# Mutating a minibinder against an iron dependent repressor

The target was the N-terminal DNA binding domain of an iron dependent repressor from Oscillospiraceae.

Target sequence: MKQRRVTHLRYLMTIYELGQVMPEVGAAAVARTLNVSCPSVTRMLGVLMGKGLVVRERYGKIYLTDSGFLLARGFQEKVCTLQRLIPAMDLCLTQEELLETACLLAAALPQHVLEKAGK

Starting minibinder, 90 residues: MSEIQKELREKFRKLIREAREADDDEIDKIIVKLLAVFLMLLFLATGGSDESVDEFIEALDRLFKKFGGDDEEAKEEFKKMLKEIVKENQ

The predicted pose of the binder on its target:
């Protein structure tokens, strides 16, 4: 269903952000953050490993490859910029709606458009 | 000015609700409209200067060519709205 690029980027971003605040990132933490089941996370990790973006180590620890890290960091930067810009438009979005919208737009927008707005 | 801004905000909120309920076949069309409305709201938020208007029109045109190719009615509606915004900011 939602096996598209934005879903992959949200998983990568989640792994990236958890890795900044946790010494070890496991599937359970990813599942809680994204509000999905652990089996769903395991299936998506398989897809991301097949793309060379994620590695799973012993005891289920999750790491980003160099490629996964660059994608996650670039996507996260766009999402953060959009999370600042969208509320300024007075749209009365919930935090969940804001994150969902920011992710959809970040996956579609080139970085230079956001750089002009973010100055 | 505030009337077109109100229309854009309401359209943005409606599109967000549609995107949450859309399946994979519908979501791409909704994203194109979301991007168009977002870019218009962004243009308003950044002051809507003449220096940036051509770049903004080019971005809309590329967006519709890339993602919204068969929805010419929506494309023309958004271009008309943009021209009104530019006119009001002069």
């Amino acid at each position: 269903m939602k096996q598209r690029r934005v879903t992959h980027l949200r998983y990568l971003m989640t792994i990236y952000e958890l890795g900044q605040v946790m010494p070890e990132v496991g599937a359970a933490a990813v599942a809680r953050t994204l509000n999905v089941s652990c089996p769903s996370v395991t299936r998506m990790l398989g897809v991301l490993m097949g793309k060379g973006l994620v590695v799973r180590e012993r005891y289920g620890k999750i790491y980003l490859t160099d490629s996964g890290f660059l994608l996650a960091r670039g996507f996260q930067e766009k999402v953060c910029t959009l999370q600042r810009l969208i509320p300024a438009m007075d749209l009365c979005l919930t935090q969940e709606e804001l994150l969902e919208t920011a992710c959809l737009l970040a996956a579609a927008l080139p970085q230079h458009v956001l750089e002009k707005a973010g100055k | 000015m505030s009337e077109i801004q109100k229309e854009l905000r309401e359209k943005f909120r409606k599109l967000i609700r549609e995107a949450r309920e859309a399946d994979d076949d519908e979501i791409d069309k909704i994203i194109v409209k979301l991007l168009a409305v977002f870019l218009m709201l962004l243009f308003l938020a950044t002051g809507g200067s003449d220096e940036s208007v051509d770049e903004f029109i080019e971005a809309l045109d590329r967006l519709f060519k890339k993602f919204g190719g068969d929805d010419e009615e929506a494309k023309e509606e958004f271009k008309k709205m943009l021209k009104e915004i530019v006119k009001e900011n002069q």

The site was a largely helical surface, with a hydrophobic patch that included target L82, M89, L91, L104, L105 and L109, and charged residues at D90, E97, E100 and K116. Binder helix 1 lay along the target stretch from D90 to T101, helix 2 covered much of the patch, and helix 3 reached target K116.

All structures and binding outcomes here were computed, and none was measured. Each variant was made from the best design up to that point, called the parent.

1. L35→I + E55→W left predicted binding about the same. Isoleucine kept the contacts with target L105 and A108 but lost L109. Tryptophan replaced a salt bridge to target K116 with packing against V113 and K116. The mutations may have been individually neutral or may have offset each other, and neither was kept.

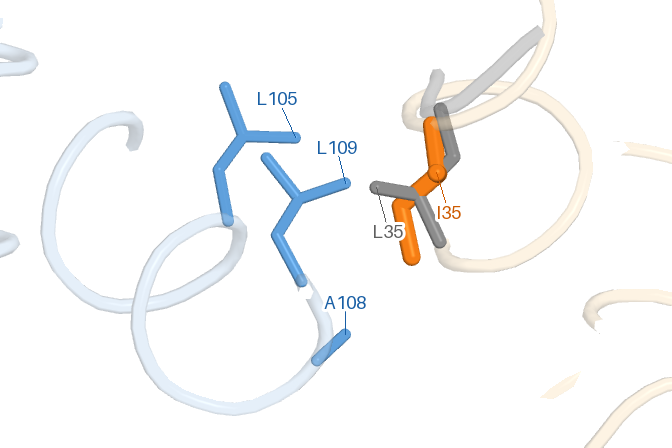
L35→I near target L105, A108 and L109, with the old side chain gray, the new one orange and target residues blue. The close-ups each come from a single predicted structure, whose polar contacts are dashed; the description keeps to bonds found in a majority of the models.

2. L35→I + F38→L gave a poorer predicted binder and was discarded. In the parent, binder F38 touched target L82, M89, L105 and L109. The variant could not be placed reliably, so its contacts were unknown. Because I35 had been tolerated in variant 1, albeit alongside W55, loss of the aromatic ring was the likelier cause.

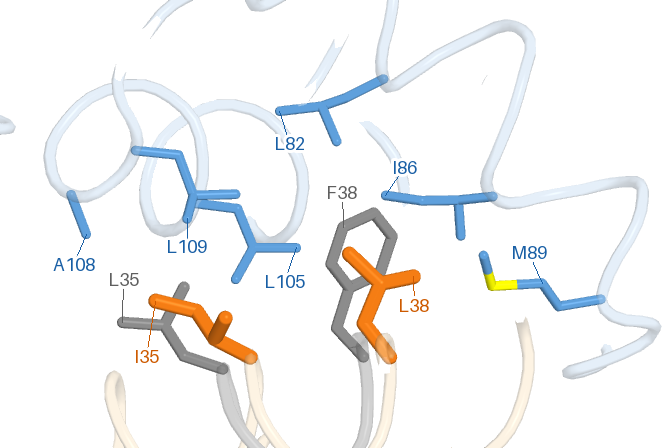
F38→L and L35→I with target L82, I86, M89, L105, A108 and L109.

3. A19→E + F38→M was less likely to bind, by the model, and the parent stayed. Binder A19 had made no consistent contact, and the variant had no dependable binding geometry. Flexible methionine may have been a poor substitute for the broad ring of F38, although a new carboxylate near target E100 could also have hurt.

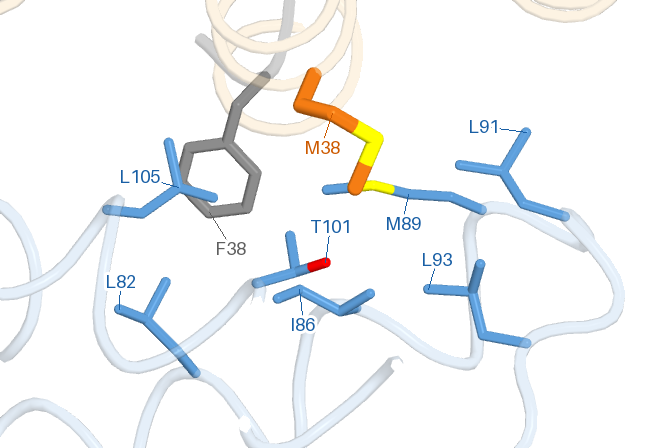
F38→M among target residues including L82, M89 and L105.

4. F12→I + D24→N was inferior by the score and was dropped. Binder F12 had rested against target L91 and T101, whereas D24 lay in a loop without a regular partner. The variant's position on the target was uncertain, but the old contacts suggested that shrinking F12 was the more damaging mutation.

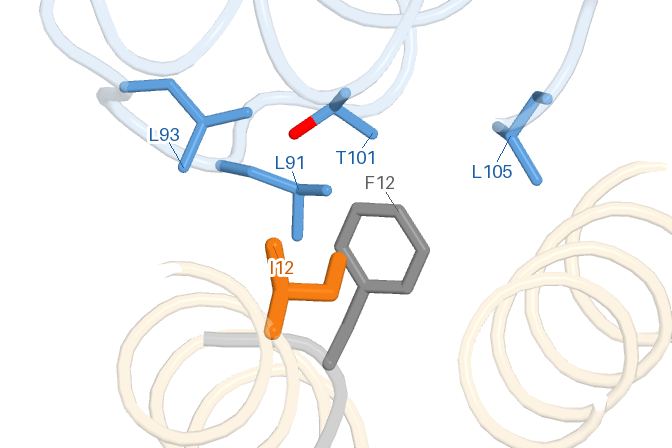
F12→I with target L91, L93, T101 and L105.

5. R9→Q + A59→L was expected to enhance affinity and became the parent. Binder position 9 traded a salt bridge with target D90 for a hydrogen bond to the M89 backbone, while still touching L91. On helix 3, leucine reached target V113, which alanine had not. Either gain might have outweighed the losses, which included the hydrogen bond from binder R13 to the target L91 backbone.

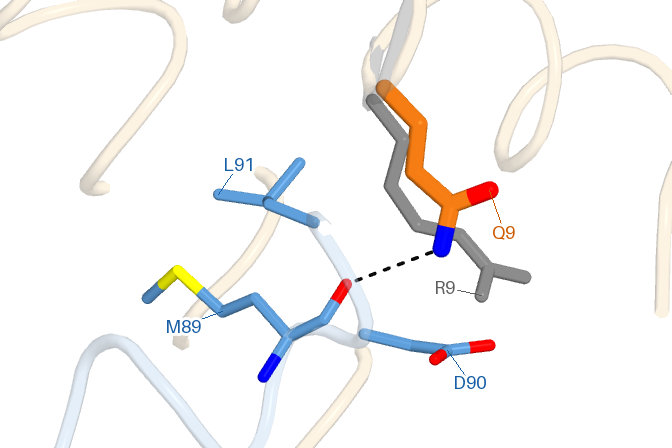
R9→Q with target M89, D90 and L91.

6. I16→V produced a better predicted binder and was carried forward. Valine retained contact with target L93 and T101 and added E97. Elsewhere, binder R20 gained packing against target E97, and binder L39 against target L109. Removing one methylene group may have let the helices settle more closely.

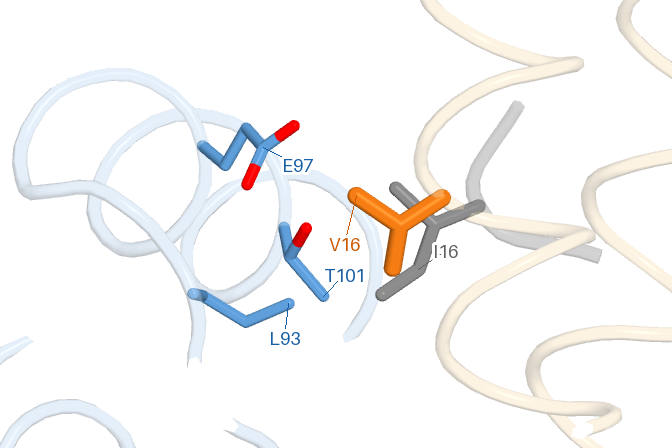
I16→V with target L93, E97 and T101.

7. A19→R was more likely to bind, by the model, and was kept. Alanine had only grazed target L104, whereas arginine lay against it and hydrogen bonded to target Q3. The position appeared to suit a long side chain with an aliphatic stem and a polar tip.

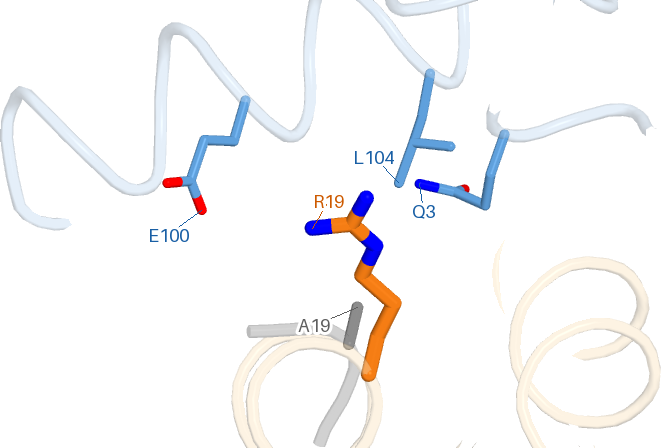
A19→R with target Q3, E100 and L104.

8. R17→K + I31→E was superior by the score and replaced the parent. Lysine formed a salt bridge with target E97, which arginine had scarcely reached. Glutamate preserved the contact of binder I31 with target L104, presumably through its methylene groups. The salt bridge was a plausible source of the gain, but the mutations were not tested separately.

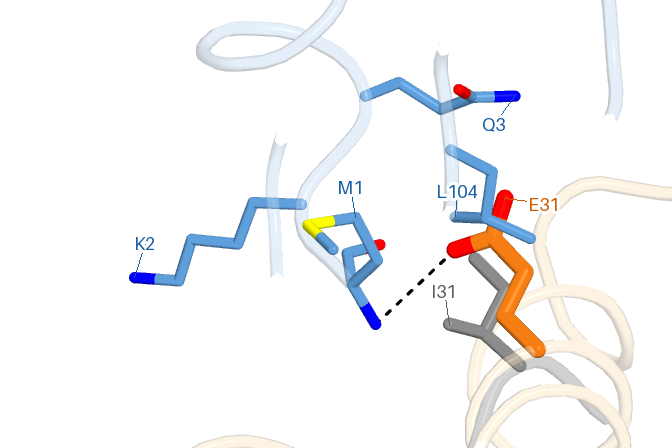
I31→E with target M1, K2, Q3 and L104.

9. M40→L + E51→D made little difference to expected affinity, and the parent was retained. Neither binder position, on helices 2 and 3 respectively, engaged the target consistently before or after these conservative substitutions.

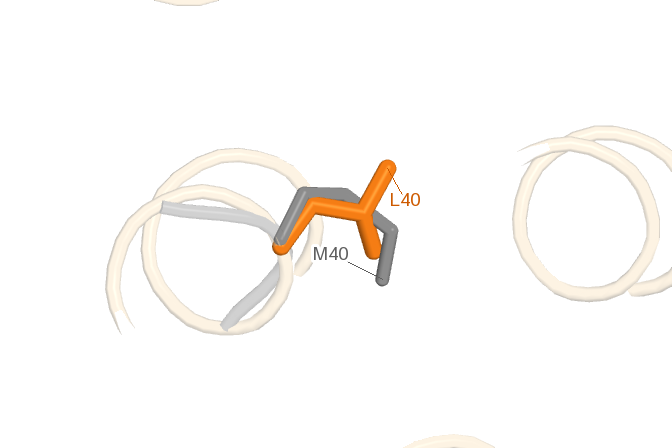
M40→L, with no target residue near enough to be drawn.

10. V16→Y + L59→F was expected to reduce affinity greatly and was rejected. Tyrosine hydrogen bonded to target E100 and still touched E97, but lost L93. Phenylalanine met target H112 as well as V113. Binder F38 gained target I86, while binder R20 and L41 lost their packing against target E97 and L91, respectively. One or both larger rings may have shifted the binder, at a cost that the new contacts did not repay.

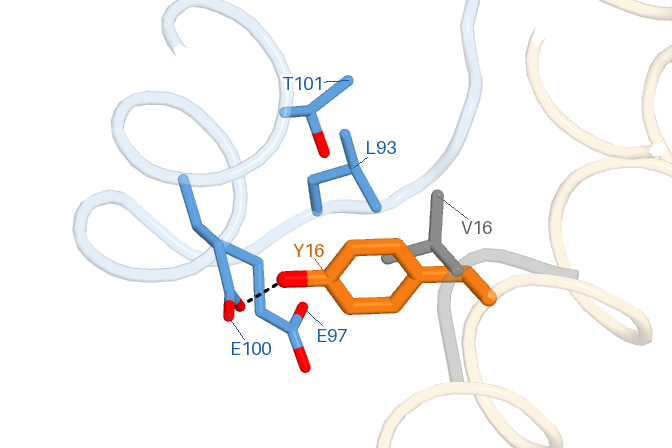
V16→Y with target L93, E97, E100 and T101.

11. L39→P gave a poorer predicted binder and was not kept. The light contacts of leucine with target L109 and V113 disappeared, as did the salt bridge from binder R20 to target E97, although binder F38 gained target I86. Proline lacks the amide hydrogen needed for helical hydrogen bonding, so it probably distorted helix 2.

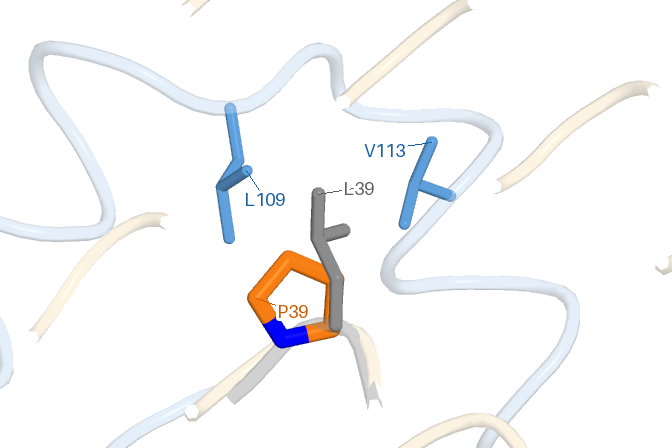
L39→P with target L109 and V113.

12. L59→I was about equal by the score, so leucine stayed. Both isomers touched target V113, and an added contact between binder L63 and target L109 brought no evident benefit. Either medium aliphatic side chain seemed adequate here.

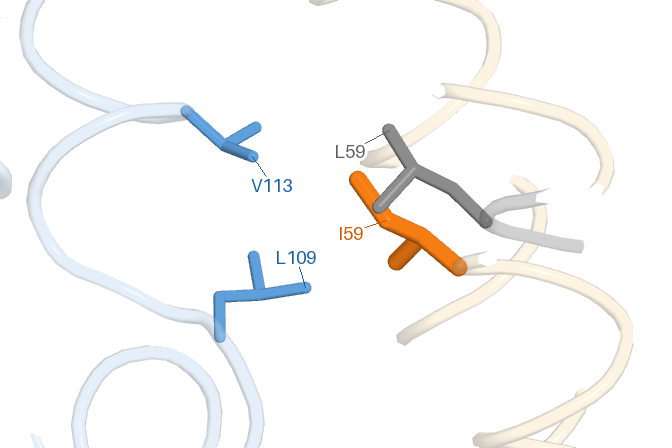
L59→I with target L109 and V113.

13. R13→I + L35→V was more likely to bind, by the model, and became the parent. Binder position 13 gave up a hydrogen bond to the target D90 backbone and packing against L91, and now only brushed C92 and L93. Valine, though smaller than leucine, added target L104 and L109 to its contacts with L105 and A108. Binder F12 also reached target L105, and binder R19 hydrogen bonded to the target E100 backbone. This suggested a closer overall fit, which could not be assigned to either mutation alone.

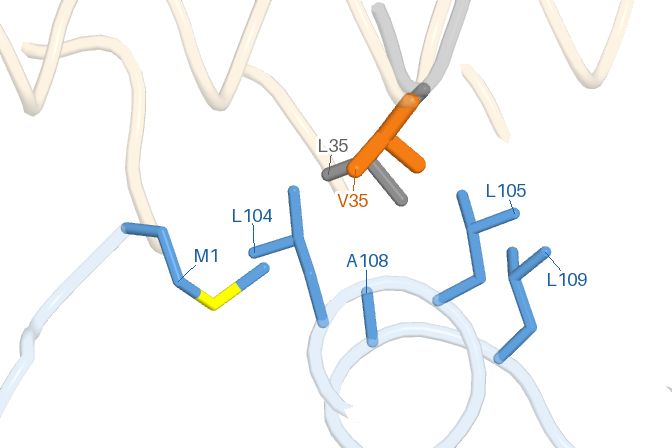
L35→V with target M1, L104, L105, A108 and L109.

14. D24→S left expected affinity essentially unchanged and was not adopted. Neither side chain in this binder loop held a lasting target contact. That tolerance supported, without proving, the inference that F12→I had caused the decline in variant 4.

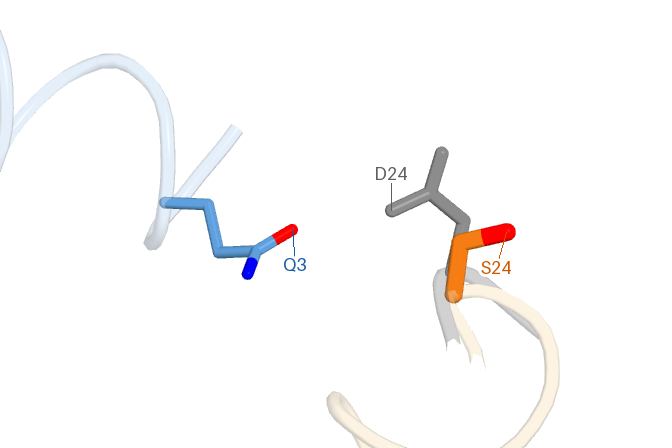
D24→S with target Q3.

15. V35→W + L41→H was far less likely to bind, by the model, and was discarded. Binder V35 had nestled among target L104, L105, A108 and L109, and binder L41 had touched target L91. No trustworthy arrangement of the variant complex emerged. Tryptophan may have overfilled a tight space, and the more polar histidine may have spoiled a hydrophobic contact.

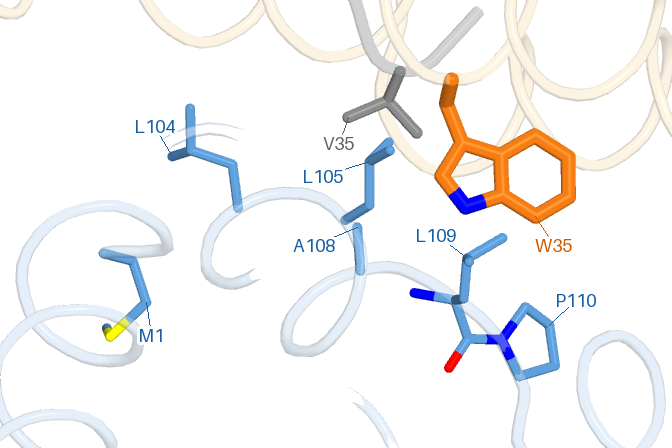
V35→W among target residues including L104, L105, A108 and L109.

16. K66→E + K80→E was comparable to the parent as a predicted binder and was not kept. Binder K66 had placed a positive charge near target R5. Glutamate removed that likely repulsion but made only marginal contact, and binder position 80, on helix 4, had no stable partner in either form. The contacts did not explain why the charge reversal brought no gain.

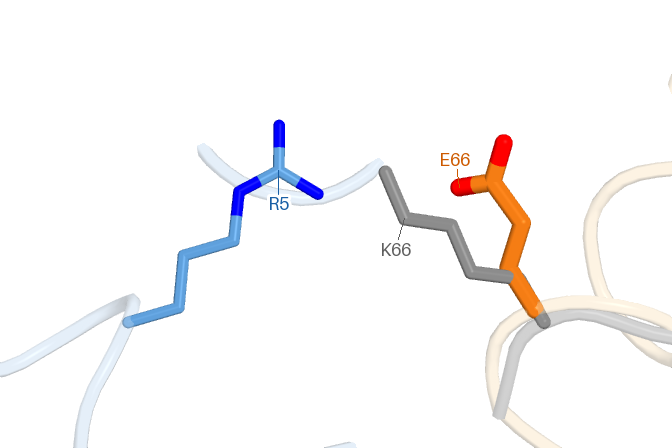
K66→E with target R5.

The best design was variant 13, which carried R9→Q + R13→I + I16→V + R17→K + A19→R + I31→E + L35→V + A59→L. It was a far better predicted binder than the starting design, and its interface was modelled with confidence.

Final sequence: MSEIQKELQEKFIKLVKERREADDDEIDKIEVKLVAVFLMLLFLATGGSDESVDEFIELLDRLFKKFGGDDEEAKEEFKKMLKEIVKENQ

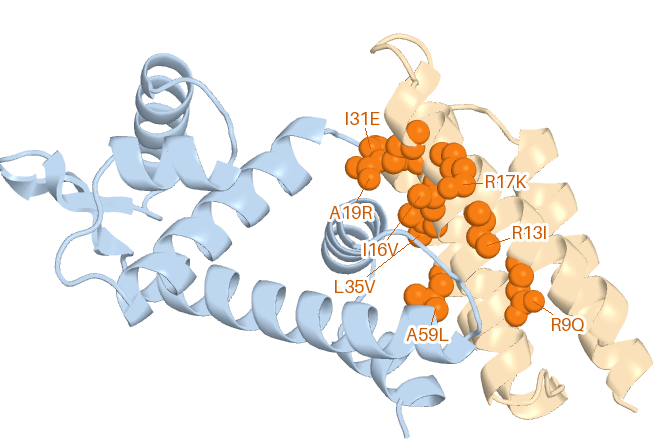
The final complex, with the target pale blue, the binder pale orange and side chains that differ from the start shown as orange spheres.

For this target, the predictions favored a hydrophobic center that combined large and small side chains. Binder F12 covered target L91, T101 and L105, and binder F38 covered target L82, M89, L105 and L109. Beside these rings, compact valines suited binder positions 16 and 35, although only the benefit at 16 was isolated. Binder L39, L41 and L42 extended the nonpolar surface, and either leucine or isoleucine at 59 served against target V113.

Around that center, the favored design used long polar side chains. Binder Q9 and R19 hydrogen bonded to the target backbone, binder K17 and R20 paired with the acidic target residues E96, E97 and E100, and binder E55 paired with target K116.

The predictions argued against proline at binder position 39. On the less direct evidence of paired mutations, they also disfavored replacing F12 or F38 with nonaromatic residues, putting bulky rings at 16, 35 or 59, and introducing histidine at 41.